# Substitutions in a minibinder against a PTS EIIA type-4 domain

The target is a PTS EIIA type-4 domain-containing protein from Erysipelotrichales.

Target sequence: MRRLVIASHERMAEGVKNTLDFITNSSFSVYAVNAYTTQIPLENQLQSVFEEFETEDEIVILTDMLTGSVNQACIPYRNDHVFLMTGFNIPAALEILLYPQDKKLSEKELLRIVETARAQLQLVVSTEELEDE

Starting binder sequence: MRRHRSRRDQRRFQALYRWLAYRMRRARRGGDSEDIEHVRSQIRSALKALPPHYDPADVRALRRLLHEQ

Co-folded model of the target and the binder:
């Protein structure tokens, strides 16, 4: 099963999870780790989440910031079926969730998703491409 | 009492549909068949993963987007 783990300073992760669950009608497995919101050390929060996973699960971790303790705490979890992406946006998360469930995620495909998602971070200076409703 | 769905259900579907439609429009404008097929594969995934009780009109809209030139 594909699992998305969102980890952030504070409750950003919870908000992102709620947004993704809303858009996708809660059809996907999404977890939020809200670092520094309790006395529980971040490493223990992460361990508790990963203990719920099966060995065959595909895991993508999304962290808020490249340069930070949350991302650093996630680095040791990476392996051949656990991937780490930082500085994400909602399009990146949606593309991961919607990547065909019958295909294996790979670094190649995740790099493609990064490029597509980066293109959607824009300063809005023209409405030519947008449909306002 | 409304026909098929609540206003909240309409907002949910619109967010997903508009995003996929935007991506398909961008992929077609770029002309790269691999990019177009990438977006199509995600539309197919959405159709398979969404709940069976999803509004039939919404399902048809996603299918139209999948087959649009």
């Amino acid at each position: 099963m594909r699992r998305l783990v969102i980890a952030s300073h504070e409750r950003m992760a919870e908000g992102v999870k709620n947004t993704l669950d809303f858009i996708t009608n809660s059809s996907f497995s999404v977890y939020a780790v809200n670092a520094y919101t309790t006395q529980i050390p971040l490493e223990n929060q992460l361990q508790s989440v990963f203990e719920e996973f099966e060995t065959e699960d595909e895991i993508v971790i999304l962290t808020d910031m490249l340069t930070g303790s949350v991302n650093q705490a996630c680095i040791p979890y990476r392996n051949d079926h656990v991937f780490l992406m930082t500085g994400f946006n909602i399009p990146a998360a949606l593309e991961i969730l919607l990547y065909p469930q019958d295909k294996k995620l790979s670094e190649k495909e995740l790099l493609r998703i990064v490029e597509t998602a980066r293109a959607q971070l824009q300063l809005v200076v023209s409405t030519e491409e947008l449909e306002d409703e | 009492m409304r026909r098929h769905r609540s206003r909240r259900d309409q907002r949910r579907f619109q967010a997903l549909y508009r995003w996929l439609a935007y991506r398909m429009r961008r992929a077609r404008r770029g002309g790269d068949s691999e990019d177009i097929e990438h977006v199509r594969s995600q539309i197919r995934s959405a159709l398979k993963a969404l709940p069976p009780h999803y509004d039939p009109a919404d399902v048809r809209a996603l299918r139209r987007l999948l087959h649009e030139q």

All structures and binding effects described here come from computation, not experiment.

1. The first round makes R12W and E34M in the starting binder, which serves as the initial template. R12, in helix 1, hydrogen-bonds to the backbone of target F22 and lies against F22, I23 and N25; binder E34, in helix 2, forms a salt bridge with target R112. Predicted affinity falls sharply, and the template is kept. The variant cannot be placed reliably on the target, so there are no contacts to show which substitution is responsible.

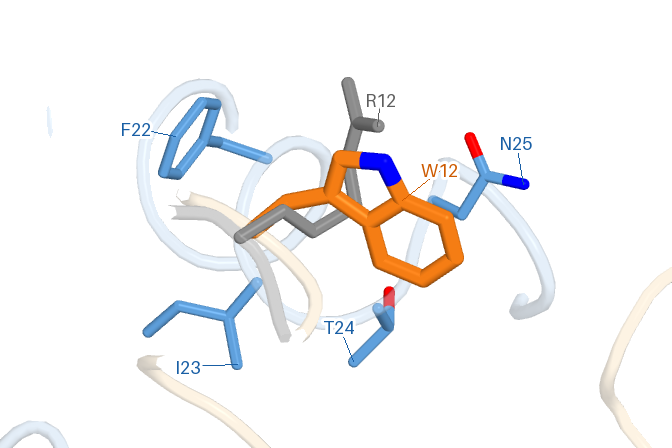
R12W beside target F22, I23, T24 and N25, with the old side chain in gray, the new one in orange and target residues in blue. Each close-up shows one of several predicted models, with close polar atoms joined by dashes; the description keeps to bonds found in a majority of the models.

2. Q42L replaces a helix 2 glutamine that hydrogen-bonds to the backbone of target E95 and touches L98. The substitution is predicted to boost binding and enters the template. Leucine gives up the hydrogen bond but stays against target L98, suggesting that this spot suits a nonpolar partner. Elsewhere, binder R23 shifts its packing from target E95 to T116, and binder W19 leaves target P91.

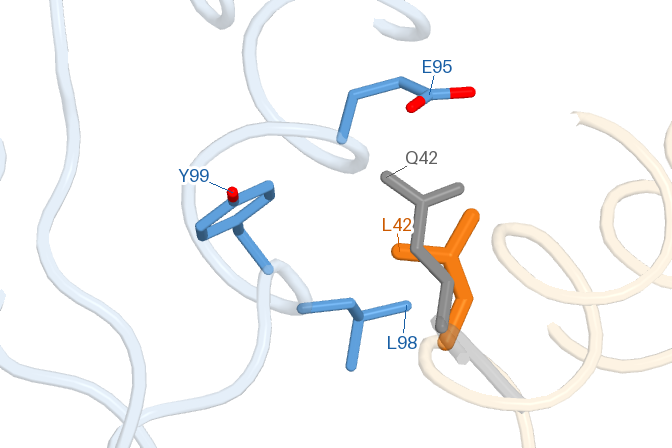
Q42L with target E95, L98 and Y99.

3. R12L removes the arginine bonded to the target F22 backbone, while E34W replaces a glutamate that now only grazes target R112. The variant is a much poorer predicted binder and is dropped. Binder W34 hydrogen-bonds to target E95 and T116 and spreads over Y99, E109 and R112, whereas binder L12 loses the backbone bond and target I23. The loss at position 12 may outweigh the tryptophan's new contacts, although the two effects are not separated.

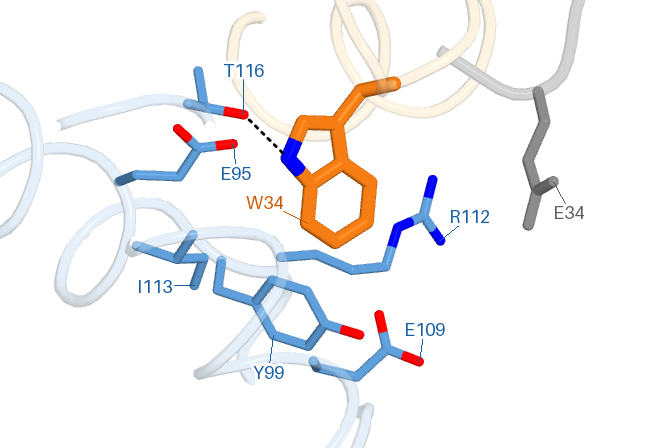
E34W among target E95, Y99, E109, R112 and T116, with the old binder overlaid on the new pose.

4. R8E alters a helix 1 residue resting on target F22, and S45L replaces a helix 2 serine hydrogen-bonded to the backbone of target L98. The pair is computed to be strongly unfavorable, leaving the template as it is. Binder E8 still meets target F22, and binder L45 touches target F28, L98 and Q101 but has no hydroxyl for the backbone bond. That loss, the added bulk or the charge reversal could each contribute.

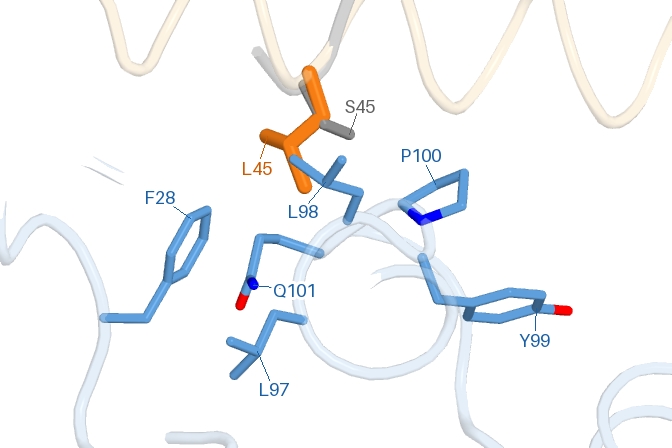
S45L with target F28 and the stretch from L97 to Q101.

5. R12E reverses the charge beside the target F22 backbone, and L42A shortens the side chain lying on target L98. This design underperforms in silico by a wide margin and is discarded. Binder E12 retains only packing with target F22, binder A42 scarcely reaches target L98, and binder W19 loses L98 too. A carboxylate cannot donate a hydrogen bond to a backbone carbonyl, which plausibly compounds the thinner packing.

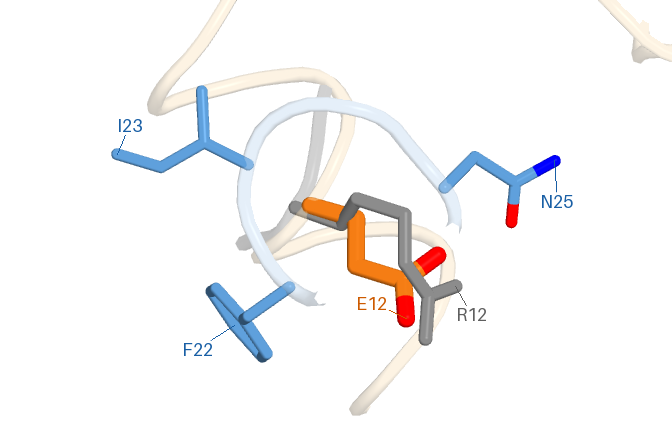
R12E next to target F22, I23 and N25.

6. R11E changes a helix 1 residue in marginal contact with target F22, and S41G removes a helix 2 side chain that sits against target P100. Predicted affinity rises, and both substitutions join the template. Binder E11 remains peripheral, and G41 only brushes target L98 and P100. The contacts do not explain the gain.

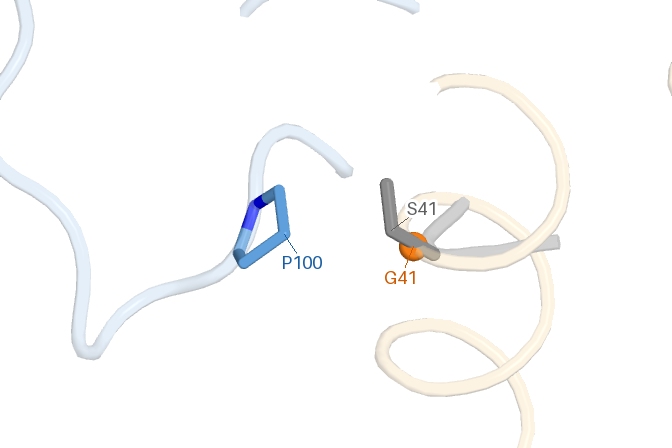
S41G beside target P100.

7. L16V trims a helix 1 leucine that rests on target I23, and E34N neutralizes the glutamate at the edge of target R112. Together they are predicted to diminish binding, and neither is retained. Binder V16 hardly reaches target I23, while binder N34 stays marginal. Valine's shorter reach and lower helix propensity offer a likely explanation, though it is not tested alone.

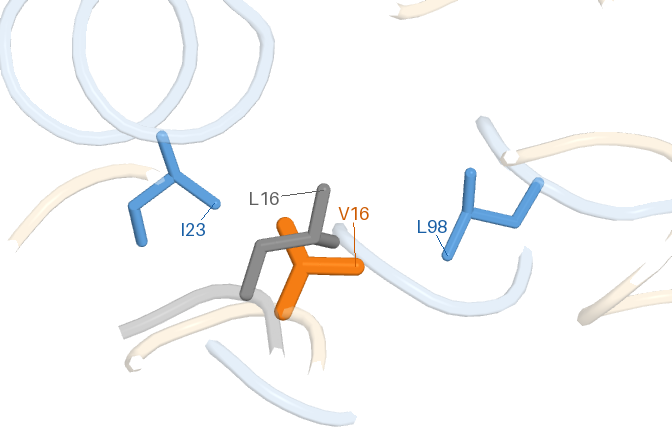
L16V with target I23 and L98.

8. Two helix 1 residues change in R8I and Y22P; the arginine contacts target F22, and the tyrosine target Q120. The result is a poorer predicted binder, so the template stands. Binder I8 keeps its contact, but P22 has no stable partner, and W19 loses its hydrogen bond to target Q120. Proline lacks a backbone NH and may distort the helix.

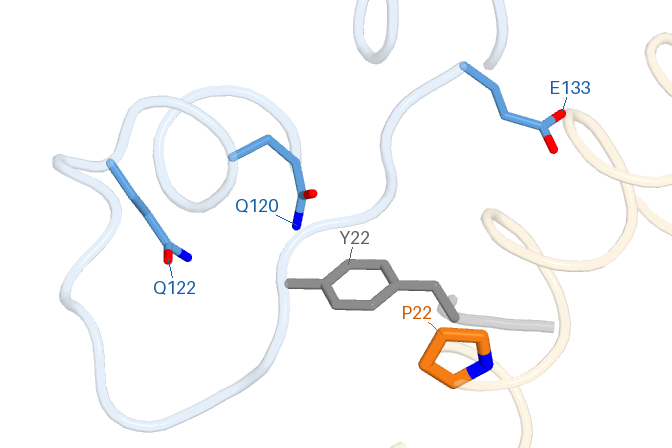
Y22P near target Q120, Q122 and E133.

9. R25N replaces a helix 1 arginine hydrogen-bonded to the backbone of target D132 and E133, and L42S makes the residue on target L98 polar. Predicted affinity falls, and the pair is set aside. Binder N25 disengages; S42 still touches target L98, but binder W19 shifts from target L98 and Q120 toward P91, E95 and T116. Poorer nonpolar cover of L98 is one possible cause.

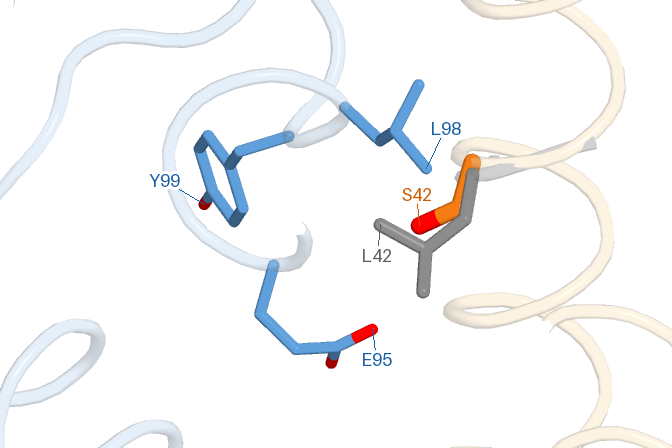
L42S with target E95, L98 and Y99.

10. R12K alone exchanges the arginine contacting target F22, I23 and N25 for another positive residue. It is computed to be unfavorable and is not adopted. Lysine touches only F22 and misses the backbone hydrogen bond, while binder A15 loses target I23. Charge alone therefore seems insufficient: arginine's longer side chain and flat guanidinium group can pack and donate hydrogen bonds at once.

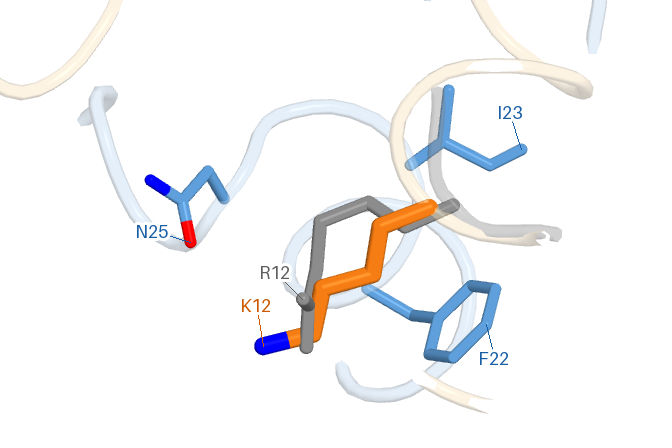
R12K beside target F22, I23 and N25.

11. R12T shortens the same arginine, and W19M replaces a helix 1 tryptophan that covers target L94, E95 and L98 and hydrogen-bonds to Q120. The variant underperforms the template in silico and goes no further. Binder T12 keeps a bond to the target F22 backbone but packs only against I23, and binder M19 reaches only target L94. Reduced packing at either site could account for the result.

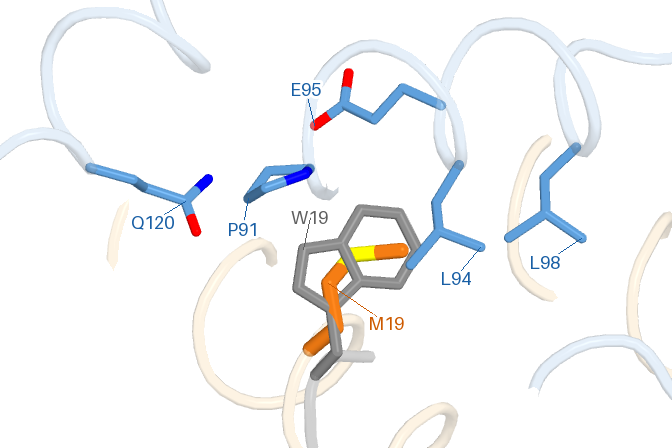
W19M among target P91, L94, E95, L98 and Q120.

12. E34D shortens the acidic side chain that lightly contacts target R112. Predicted affinity is essentially unchanged, and the template keeps glutamate. Aspartate is equally peripheral, so side-chain length appears to matter little between these two. A new salt bridge from binder R25 to target D132 brings no evident benefit.

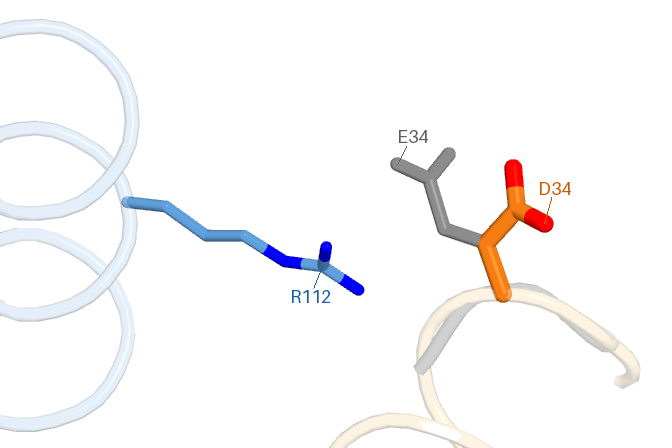
E34D beside target R112.

13. E34F and G41E enlarge two helix 2 residues, the first skimming target R112 and the second target L98 and P100. The pair is computed to be roughly neutral and is not carried forward. Binder F34 lies against target R112, and binder E41 meets target P100 and forms a salt bridge with K103, while binder R12 loses target N25. The added contacts may be too exposed to solvent to yield a net gain.

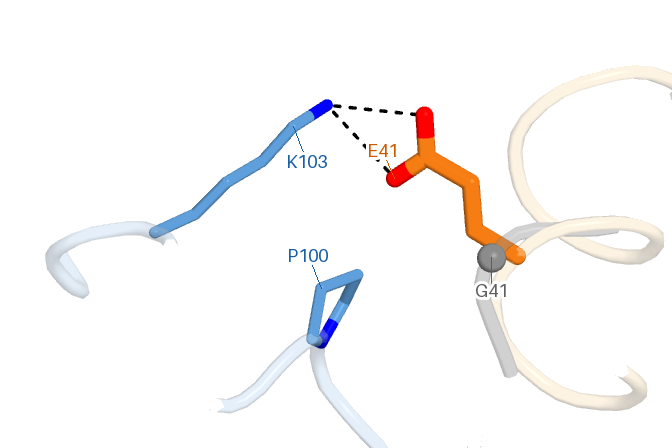
G41E with target P100 and K103.

14. R25E reverses the charge of the arginine bonded to target D132 and E133, and D35N neutralizes a helix 2 aspartate on the fringe of target R112. The variant performs about as well in silico as the template, which is retained. Binder E25 makes no lasting contact, and N35 remains marginal. The bonds from R25 to the target's tail thus look dispensable, pointing to L42S as the likelier liability in round 9.

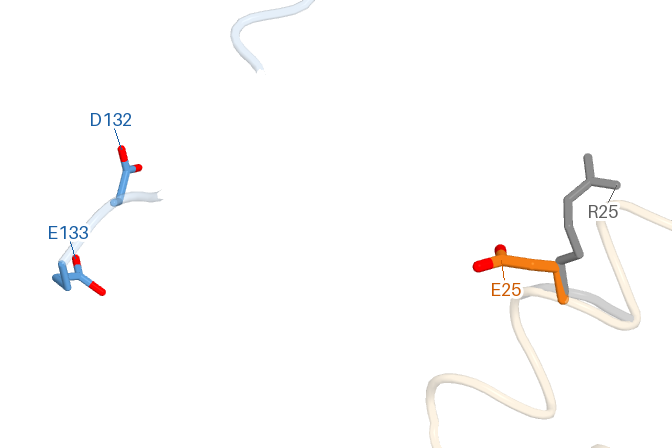
R25E near target D132 and E133.

15. R12K again replaces the arginine at the target F22 backbone, now with L42F at the leucine touching target L98. The combination is predicted to diminish binding and is rejected. Binder K12 again lacks the backbone bond. F42 spans target E95, L98 and Y99, but binder W19 loses target L98 and binder H38 its hydrogen bond to target E95. Since R12K is computed to be unfavorable alone, the phenylalanine's own effect is unclear.

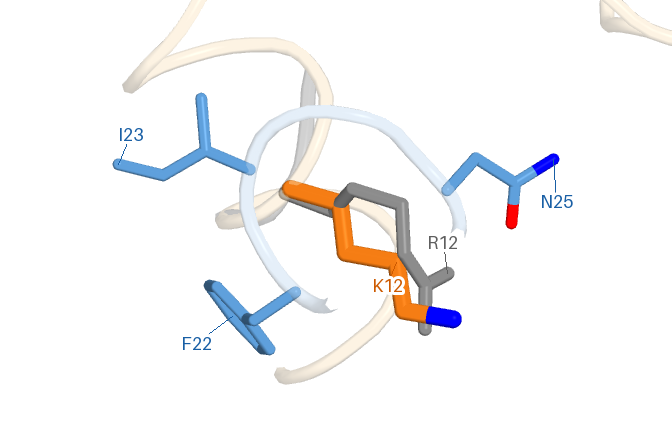
R12K with target F22, I23 and N25.

16. W19F puts a smaller ring in place of the tryptophan on target L94, E95, L98 and Q120, and S45T adds a methyl group to the serine bonded to the target L98 backbone. The variant is a better predicted binder and becomes the template. Binder F19 gives up the bond to target Q120 and sits on nonpolar P91, L94 and L98. Binder T45 preserves the backbone bond and also reaches target F28. Either substitution, or both, may improve the hydrophobic fit.

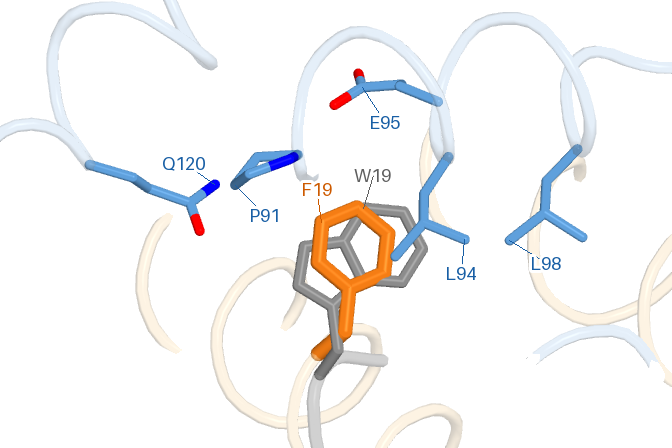
W19F among target P91, L94, E95, L98 and Q120.

The round 16 design is the best overall. It carries R11E, W19F, S41G, Q42L and S45T, has a confidently modelled interface, and far outperforms the starting binder in silico.

Final sequence: MRRHRSRRDQERFQALYRFLAYRMRRARRGGDSEDIEHVRGLIRTALKALPPHYDPADVRALRRLLHEQ

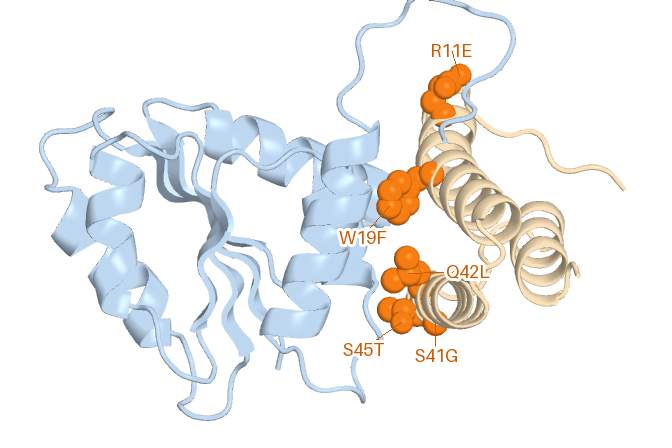
The final complex, with the target in pale blue, the binder in pale orange and side chains that differ from the start as orange spheres.

The predictions favor a binder that covers two neighboring areas of this target. At target F22 and I23, they favor arginine at binder position 12, which combines packing with a backbone hydrogen bond, and probably leucine at 16. Around target F28, P91, L94 and L98, they favor phenylalanine at binder position 19, leucine at 42 and a small hydroxyl-bearing residue such as threonine at 45; of these three, only the leucine's benefit is isolated. Binder Y22 on target Q120, and binder R23 and H38 on target E95, border this patch in the final model.

Every variant that replaces binder R12, even with lysine, has lower predicted affinity. On the weaker evidence of paired substitutions, the predictions also disfavor small residues at binder position 42, leucine at 45 and proline within helix 1. Binder positions 25, 34 and 35 appear more tolerant, and extra contacts with target K103, R112 or the acidic tail bring no clear computed gain.